# Mutations in a nanobody designed against a Microbacteriaceae sigma factor

The target is a sigma factor from Microbacteriaceae, or possibly one domain of it. Its site is a helical surface where aromatic side chains lie among acidic and other polar residues.

Target sequence: MLEGMVIDGLEIPDDGTTRVDRVGVLLGRIAEGDESAFARLYDLLSPRVFGLIVATVGDRAQSERVLQDVFLEVWRAAARFAPAGERGRPWVLAIAQRRAADAATA

Starting nanobody (VHH): EVQLQASGGGFVQPGGSLRLSCAASGSISSLFAVGWFRQAPGKEREFVSAIGTRGSGRSYYADSVKGRFTISRDNSKNTVYLQMNSLRAEDTATYYCAPTLFPDRPGSYSYWGQGTQVTVSS

In silico complex, binder last:
Amino acid sequence: MLEGMVIDGLEIPDDGTTRVDRVGVLLGRIAEGDESAFARLYDLLSPRVFGLIVATVGDRAQSERVLQDVFLEVWRAAARFAPAGERGRPWVLAIAQRRAADAATA
Amino acid sequence: EVQLQASGGGFVQPGGSLRLSCAASGSISSLFAVGWFRQAPGKEREFVSAIGTRGSGRSYYADSVKGRFTISRDNSKNTVYLQMNSLRAEDTATYYCAPTLFPDRPGSYSYWGQGTQVTVSS
């Protein structure tokens, strides 16, 4: 679990809810088509997301496909992220949880 | 969810050319990038080339194919193409196209649909 990282010069405090939403900031940039922000989000979250998927799905090849599908959905859906009512990390993890569960029951 | 299907493979002599097509079931602009991959029998999957489907549309090539292969897209036809020139025996493989994200990152994997066979032999 990686938290408390600096992203694009922003100070990102360790896991406090009263602090800057690092993932939410990246999602806002991704919604505007910022490919560098998307790469940073992938680097930040993909190990945690992959671990969640493998724990649910088991099979490595299928888990890799689900990982791609998760981040593709993040890319497509970032404009629907509502920072006033949502936090970025839980938003991404919810997508991961849903897609992993769907793949496991398929 | 956009599905991708590779086609256009065949038998060709060394030095020859082939053009592969990757047809999408929907808009490729809904993807981040489309990549070409190949796998020869007994070998691991190898990245060949990728092209961004939105924004800058940047193209990427494996060192082994730079200068010989050209990737392109036609968003109006929802198709990505791989023009393969100066083909060599080592290019023999099943070629796959797939949605891809960051071909230069470890662990950035994509899944396979059905591939198209390219055989380069005299």
């Amino acid at each position: 679990m990686l938290e408390g990282m600096v992203i694009d010069g922003l100070e990102i405090p360790d896991d406090g809810t009263t602090r800057v939403d690092r993932v939410g900031v990246l999602l806002g940039r991704i919604a505007e088509g910022d490919e560098s922000a998307f790469a940073r989000l992938y680097d930040l979250l993909s190990p945690r997301v992959f671990g969640l998927i493998v724990a649910t799905v088991g099979d490595r090849a299928q888990s890799e496909r689900v990982l791609q599908d998760v981040f593709l959905e993040v890319w497509r859906a970032a404009a629907r992220f509502a920072p006033a009512g949502e936090r970025g990390r839980p938003w991404v993890l919810a997508i991961a949880q849903r897609r992993a569960a769907d793949a496991a029951t398929a | 969810e956009v599905q991708l299907q590779a086609s256009g493979g065949g038998f060709v002599q060394p030095g020859g050319s082939l053009r592969l097509s990757c047809a999408a079931s929907g808009s490729i602009s809904s993807l981040f990038a489309v990549g070409w991959f190949r796998q020869a029998p007994g070998k691991e999957r190898e990245f060949v080339s990728a092209i961004g489907t939105r924004g800058s549309g940047r193209s990427y090539y494996a060192d082994s194919v730079k200068g010989r292969f050209t990737i392109s897209r036609d968003n109006s036809k929802n198709t990505v193409y791989l023009q393969m020139n100066s083909l060599r025996a080592e290019d023999t493989a099943t070629y796959y196209c797939a949605p891809t994200l960051f071909p230069d990152r470890p662990g950035s994997y994509s899944y396979w649909g059905q591939g198209t066979q390219v055989t380069v032999s005299s």

All structures and mutation effects here are inferred from computational predictions, not measured. Residues are numbered sequentially along each chain, without an antibody numbering scheme.

In the starting model, binder Phe32 in CDR1 lies against target Glu35, Phe38 and Trp75. From CDR3, Leu101 and Phe102 cover target Phe38 and Tyr42, and binder Arg105 reaches target Asp43.

## R105L

R105L greatly reduces predicted binding relative to the starting design. Binder Arg105 rests against target Tyr42 and forms a salt bridge with Asp43, whereas the leucine variant cannot be placed reliably. Leucine offers a nonpolar surface but no charge, which suggests that pairing with the acid matters.

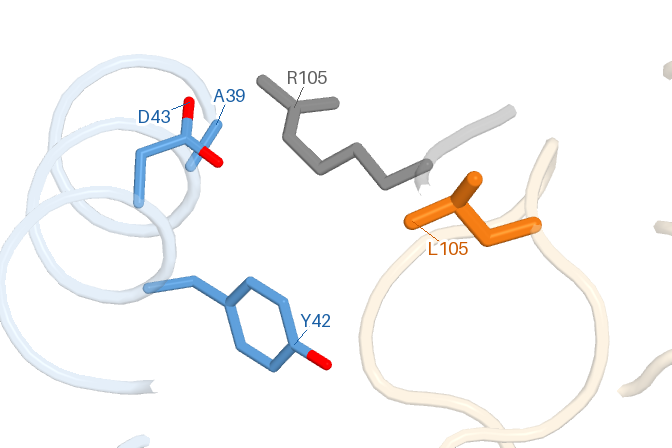
R105L overlaid on the earlier pose, with the old side chain gray, the new one orange, and target Ala39, Tyr42 and Asp43 blue. The close-ups each come from a single predicted structure, whose polar contacts are dashed; a bond that most other predictions lack is treated as absent in the text.

## F32Y

With F32Y, predicted binding is essentially unchanged, and the starting design is retained. Either ring contacts target Glu35, Phe38 and Trp75, so the added hydroxyl appears to be tolerated without clear benefit. Elsewhere, binder Ser110 gains contact with target Arg65.

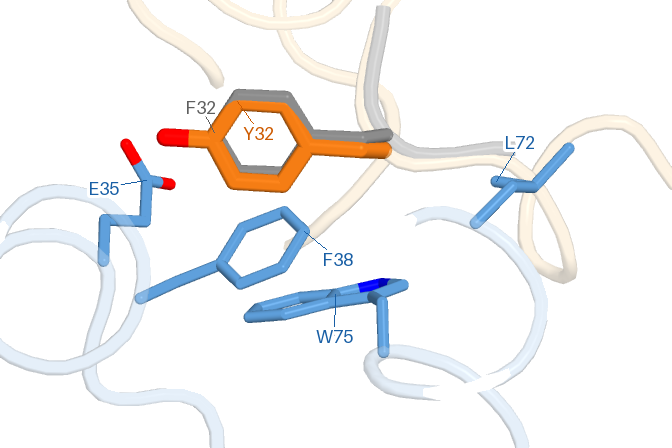
F32Y beside target Glu35, Phe38, Leu72 and Trp75.

## F32Y, G52H and D104G

The combination of F32Y, G52H and D104G outperforms the starting design in silico and becomes the best design so far. Binder Tyr32 preserves the ring's contacts. In CDR2, where glycine had no steady partner, His52 touches and hydrogen-bonds to target Glu35. Binder position 104 has no steady contact before or after, but Pro106 gains a backbone hydrogen bond to target Tyr42, and binder Ser110 meets target Glu64 and Arg65.

Histidine is a plausible donor for a carboxylate, and replacing aspartate with glycine may relax CDR3 or lessen repulsion from an acidic surface. These contributions cannot be separated.

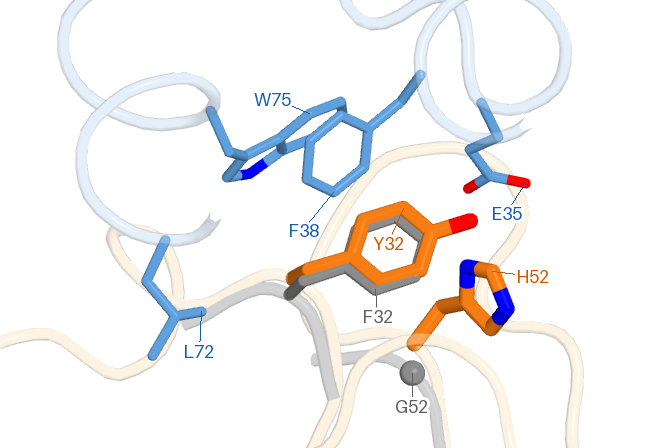
F32Y and G52H with target Glu35, Phe38, Leu72 and Trp75.

## Y32S, S56A and R105F

Together, Y32S, S56A and R105F are computed to be strongly unfavorable against the best design so far, and no dependable pose emerges. The binder gives up the ring facing target Phe38 and Trp75, along with the charge facing Asp43. Either loss could be responsible, while binder Ser56, which only grazed target Glu35, is a less likely cause.

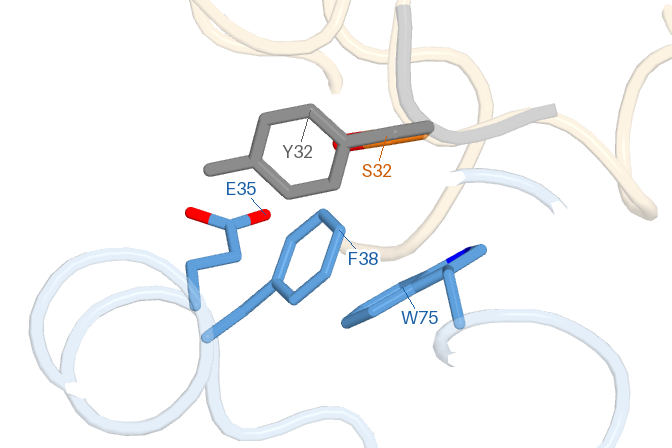
Y32S superimposed on the earlier pose, near target Glu35, Phe38 and Trp75.

## Y109A

Y109A improves predicted binding and is carried forward. This CDR3 position makes only marginal contact with target Gln68 as either tyrosine or alanine, so the contacts do not explain the gain. A smaller side chain may let the loop settle more easily.

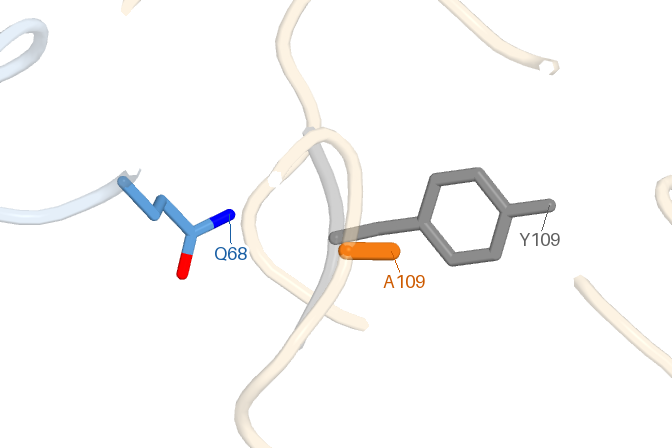
Y109A next to target Gln68.

## S56P and R105I

The variant carrying S56P and R105I underperforms by a wide margin in silico, leaving its placement uncertain. Binder Ser56 has no steady contact in the best design so far, but Arg105 engages target Tyr42 and Asp43. Isoleucine cannot form the salt bridge, consistent with the result for leucine, although proline may also distort CDR2.

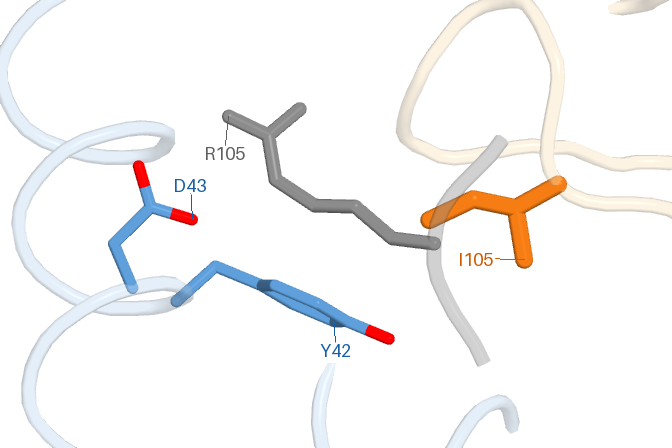
R105I laid over the earlier pose, with target Tyr42 and Asp43.

## S56G, P99S and F102I

Predicted binding is reduced by S56G, P99S and F102I, and none is adopted here. Binder position 56 still lacks a steady partner, while Ser99 keeps the backbone hydrogen bond to target Gln68 and adds further hydrogen bonding to it. Binder Ile102 retains target Ala39 and Tyr42 but loses Phe38.

Elsewhere, binder Ser30, Tyr60 and Leu101 gain contacts with target Arg76, Glu35 and Phe71, respectively, while binder Tyr32, Arg54 and Arg105 lose packing against target Glu35, Trp75 and Tyr42. The lost packing may outweigh the additions.

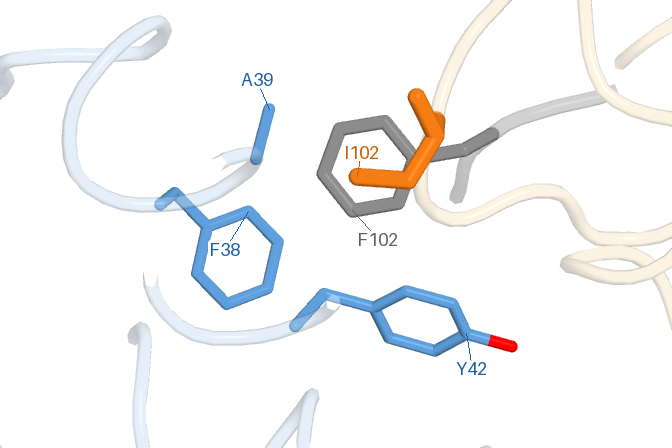
F102I facing target Phe38, Ala39 and Tyr42.

## F102I and A109T

Paired with A109T, F102I is computed to be favorable, and both enter the best design so far. Binder Ile102 here keeps the contacts that phenylalanine made with target Phe38, Ala39 and Tyr42, so a branched aliphatic side chain apparently suits this hydrophobic patch. Binder Thr109, like alanine, only brushes target Gln68.

Binder Ser110 and Tyr111 gain packing against target Gln68, and binder Ser30 gains a backbone hydrogen bond to target Arg76. Contacts from binder Arg54 to target Trp75 and from binder Leu101 to target Leu72 disappear. Better seating of the end of CDR3 could explain the gain, but neither mutation can be credited alone.

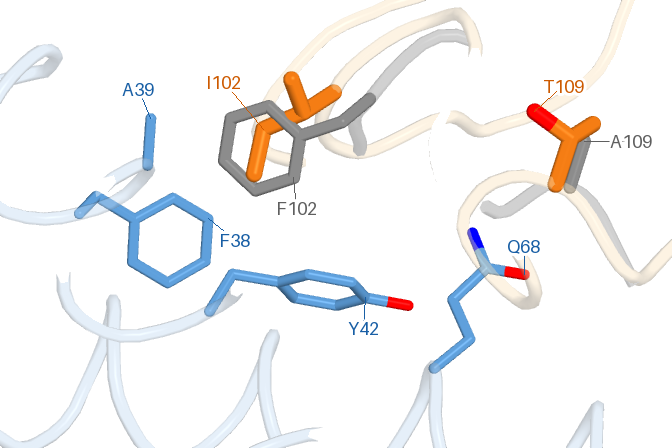
F102I and A109T with target Phe38, Ala39, Tyr42 and Gln68.

## Y32F, R105K and S110E

Y32F, R105K and S110E sharply reduce predicted binding, and the model gives no reliable arrangement. Phenylalanine preserves the ring and lysine the charge, though lysine may not reproduce arginine's geometry at target Asp43. Binder Ser110 had fitted against target Glu64, Arg65 and Gln68, hydrogen-bonding to the Glu64 backbone. A longer, acidic glutamate could crowd that spot or be repelled.

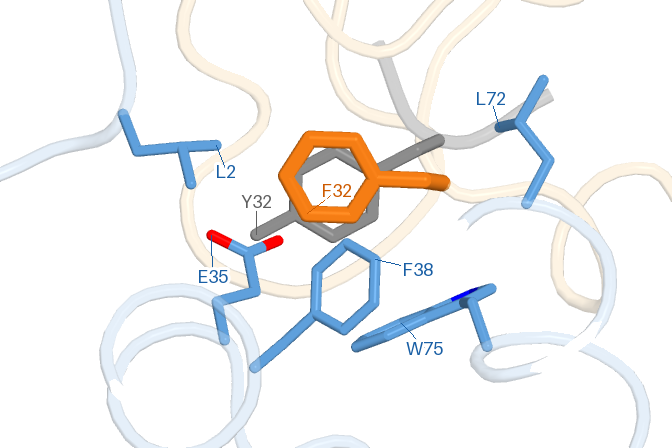
Y32F among target Leu2, Glu35, Phe38, Leu72 and Trp75.

## Y32F and P106A

Y32F with P106A is computed to be highly unfavorable, with no trustworthy pose. Exchanging phenylalanine and tyrosine was neutral earlier, albeit in another background, so suspicion falls on P106A. Binder Pro106 made a backbone hydrogen bond to target Tyr42, and its rigid ring may hold the loop in the required shape.

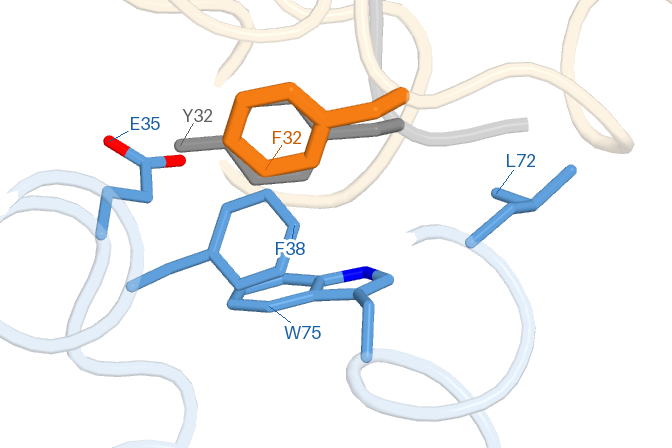
Y32F alongside target Glu35, Phe38, Leu72 and Trp75.

## S108T and S110F

With S108T and S110F, the design underperforms heavily in silico. Binder position 108 trades a backbone hydrogen bond to target Gln68 for contact with Tyr42. Binder Phe110 still touches target Glu64 and Gln68 but loses serine's hydrogen bonds and its contact with Arg65. Target Tyr42 also loses its contacts with binder Arg105 and Pro106, suggesting that the added bulk unsettles the loop.

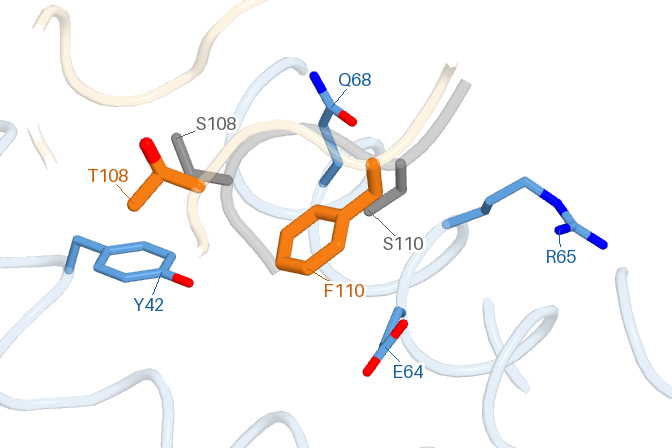
S110F and S108T with target Tyr42, Glu64, Arg65 and Gln68.

## S110D

S110D alone greatly reduces predicted binding, and the binder has no well-defined position. Serine's hydroxyl can donate a hydrogen bond to the backbone of target Glu64. Aspartate cannot, and it brings a negative charge near that glutamate. The neighboring target Arg65 apparently does not compensate.

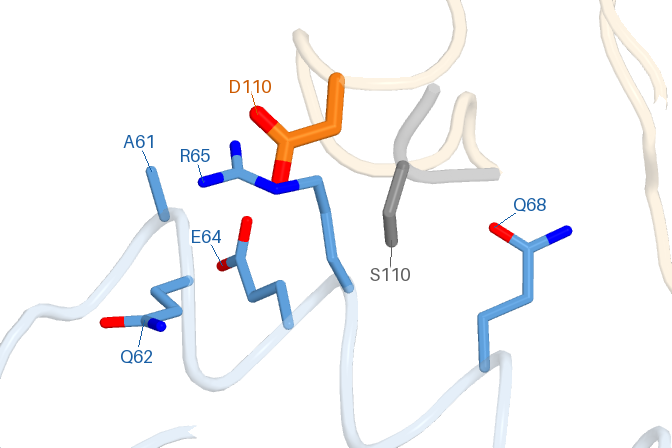
S110D overlaid on the earlier pose, near target Glu64, Arg65 and Gln68.

## Y32W and I102V

The pair Y32W and I102V is strongly unfavorable in the computation and yields no credible pose. Tryptophan may be too large for the space beside target Phe38 and Trp75, while valine may underfill the patch around target Ala39 and Tyr42. Both preserve the side chain's chemical class, so size is a plausible cause.

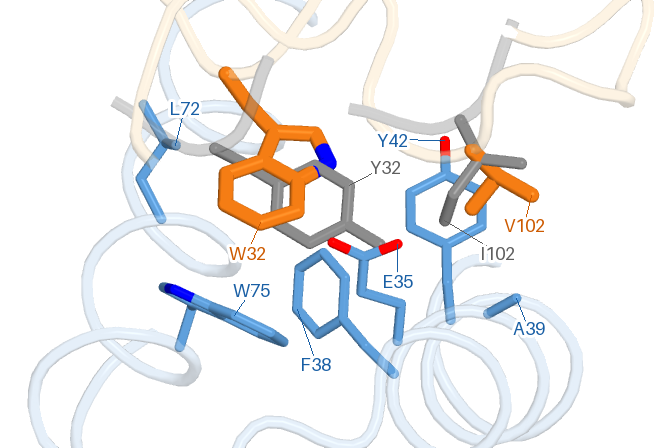
Y32W and I102V with target Glu35, Phe38, Ala39, Tyr42 and Trp75.

## Y32M and S56T

Predicted binding falls steeply with Y32M and S56T, and the new contacts cannot be assigned. Methionine lacks the flat ring that lay against target Phe38 and Trp75. Binder Ser56 hydrogen-bonds to target Glu35 in the best design so far, and threonine's extra methyl could disturb that geometry.

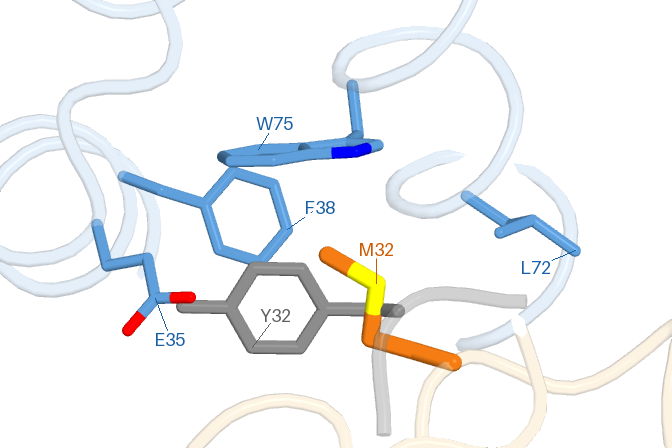
Y32M near target Glu35, Phe38, Leu72 and Trp75.

## S56N and L101A

The variant with S56N and L101A far underperforms the best design so far in silico and lacks a reliable pose. Binder Leu101 had spanned target Phe38, Tyr42 and Gln68, so alanine probably leaves a gap in the middle of the interface. Asparagine may also fail to reproduce serine's hydrogen bond to target Glu35.

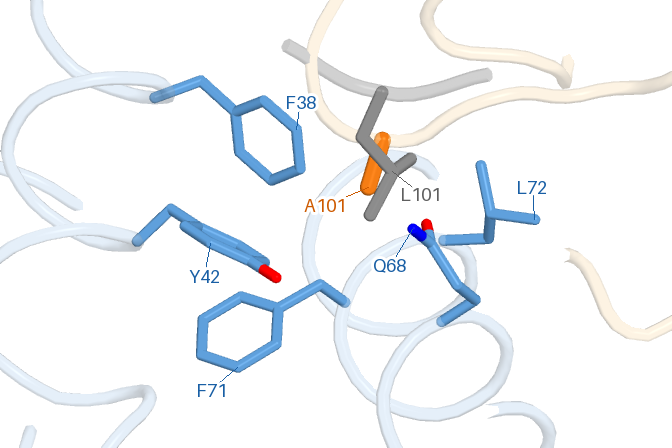
L101A with target Phe38, Tyr42, Gln68, Phe71 and Leu72.

## I102Q, S110D and Y111F

I102Q, S110D and Y111F cause a large reduction in predicted binding, and the pose shifts. The polar binder Gln102 keeps only target Tyr42. Binder Asp110 forms a salt bridge with target Arg65 but loses Glu64 and Gln68. Binder Tyr111 had lain along target Arg65, Gln68 and Asp69, hydrogen-bonding to the last, whereas phenylalanine makes no steady contact.

Binder Ser30 also loses its bond to target Arg76, and binder Arg105 and Pro106 part from target Tyr42. The new salt bridge appears to be a poor exchange for this network.

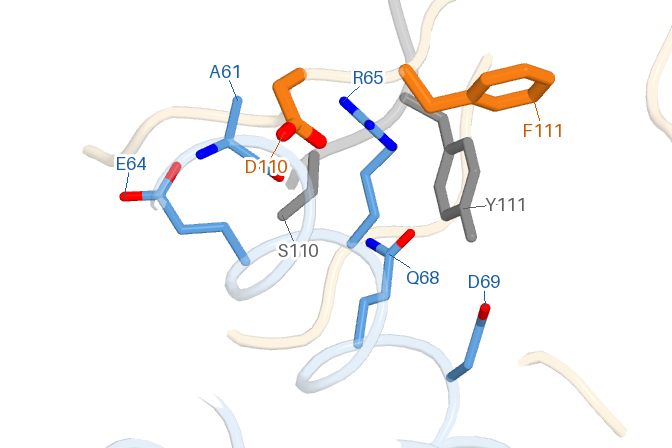
S110D and Y111F beside target Glu64, Arg65, Gln68 and Asp69.

## S30E, P99T and S110N

Combining S30E, P99T and S110N is computed to be very unfavorable, leaving the complex poorly defined. Binder Ser30 and Pro99 had made backbone hydrogen bonds to target Arg76 and Gln68, respectively. Such bonds can survive substitution, as seen with P99S, so crowding by asparagine near target Glu64 is a plausible but unproven cause.

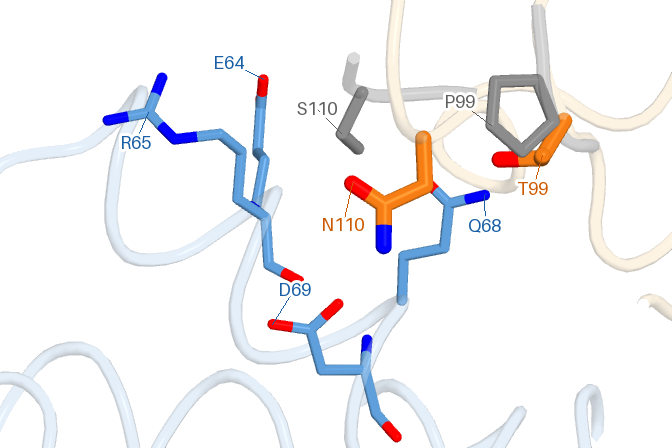
S110N and P99T superimposed on the earlier pose, with target Glu64, Arg65, Gln68 and Asp69.

## H52S and Y111P

H52S and Y111P leave predicted binding much reduced, without a dependable placement. Serine may be too short to reach target Glu35 as histidine did. Proline removes the ring and hydroxyl that engaged target Arg65, Gln68 and Asp69, and it may also bend the binder's backbone.

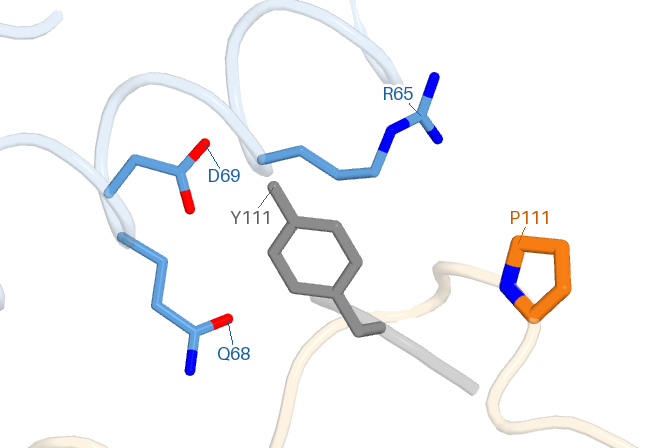
Y111P laid over the earlier pose, by target Arg65, Gln68 and Asp69.

## Y32F, I102F and P106A

The design bearing Y32F, I102F and P106A underperforms severely in silico, and its pose is uncertain. Phenylalanine was accommodated at binder positions 32 and 102 in the starting design, contacting target Phe38 from both. This again suggests a role for the proline beside target Tyr42, although P106A is never tested alone.

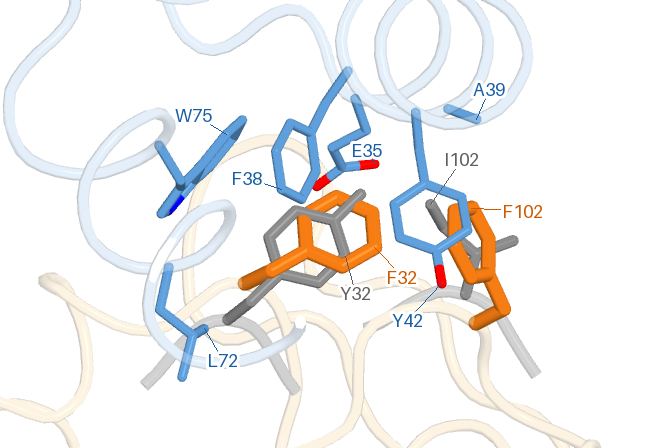
Y32F and I102F with target Glu35, Phe38, Ala39, Tyr42 and Trp75.

## The final design and what the target favors

The best design overall is the variant that introduced F102I and A109T. It differs from the start by F32Y, G52H, F102I, D104G and Y109T, far outperforms it in silico, and has a confidently predicted interface.

Final sequence: EVQLQASGGGFVQPGGSLRLSCAASGSISSLYAVGWFRQAPGKEREFVSAIHTRGSGRSYYADSVKGRFTISRDNSKNTVYLQMNSLRAEDTATYYCAPTLIPGRPGSTSYWGQGTQVTVSS

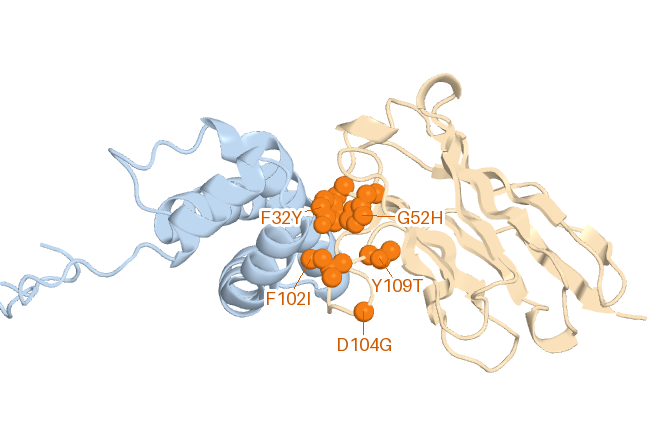
The final complex, with the target pale blue, the binder pale orange and side chains that differ from the start as orange spheres.

The predictions favor a hydrophobic center of well-matched size: tyrosine or phenylalanine at binder position 32 against target Phe38 and Trp75, and binder Leu101 and Ile102 over target Phe38 and Tyr42. Around it, they favor binder Arg105 for target Asp43 and the small hydroxyl side chain of binder Ser110 for the backbone of target Glu64. Single mutations support these last two preferences, as well as a side chain smaller than tyrosine at binder position 109.

With less certainty, because the evidence comes from combined mutations, the models favor hydrogen-bond donors at the other target acids: binder His52 and Ser56 near Glu35, and binder Tyr111 at Asp69. They also favor keeping binder Pro106 and the loop shapes that allow backbone hydrogen bonds from binder Ser30, Pro99 and Ser108.

The predictions argue against removing the charge at binder position 105, placing acidic or bulky residues at 110, and making the hydrophobic center much smaller or more polar. A new contact appears to be worth little if it comes at the cost of the surrounding packing and hydrogen bonds.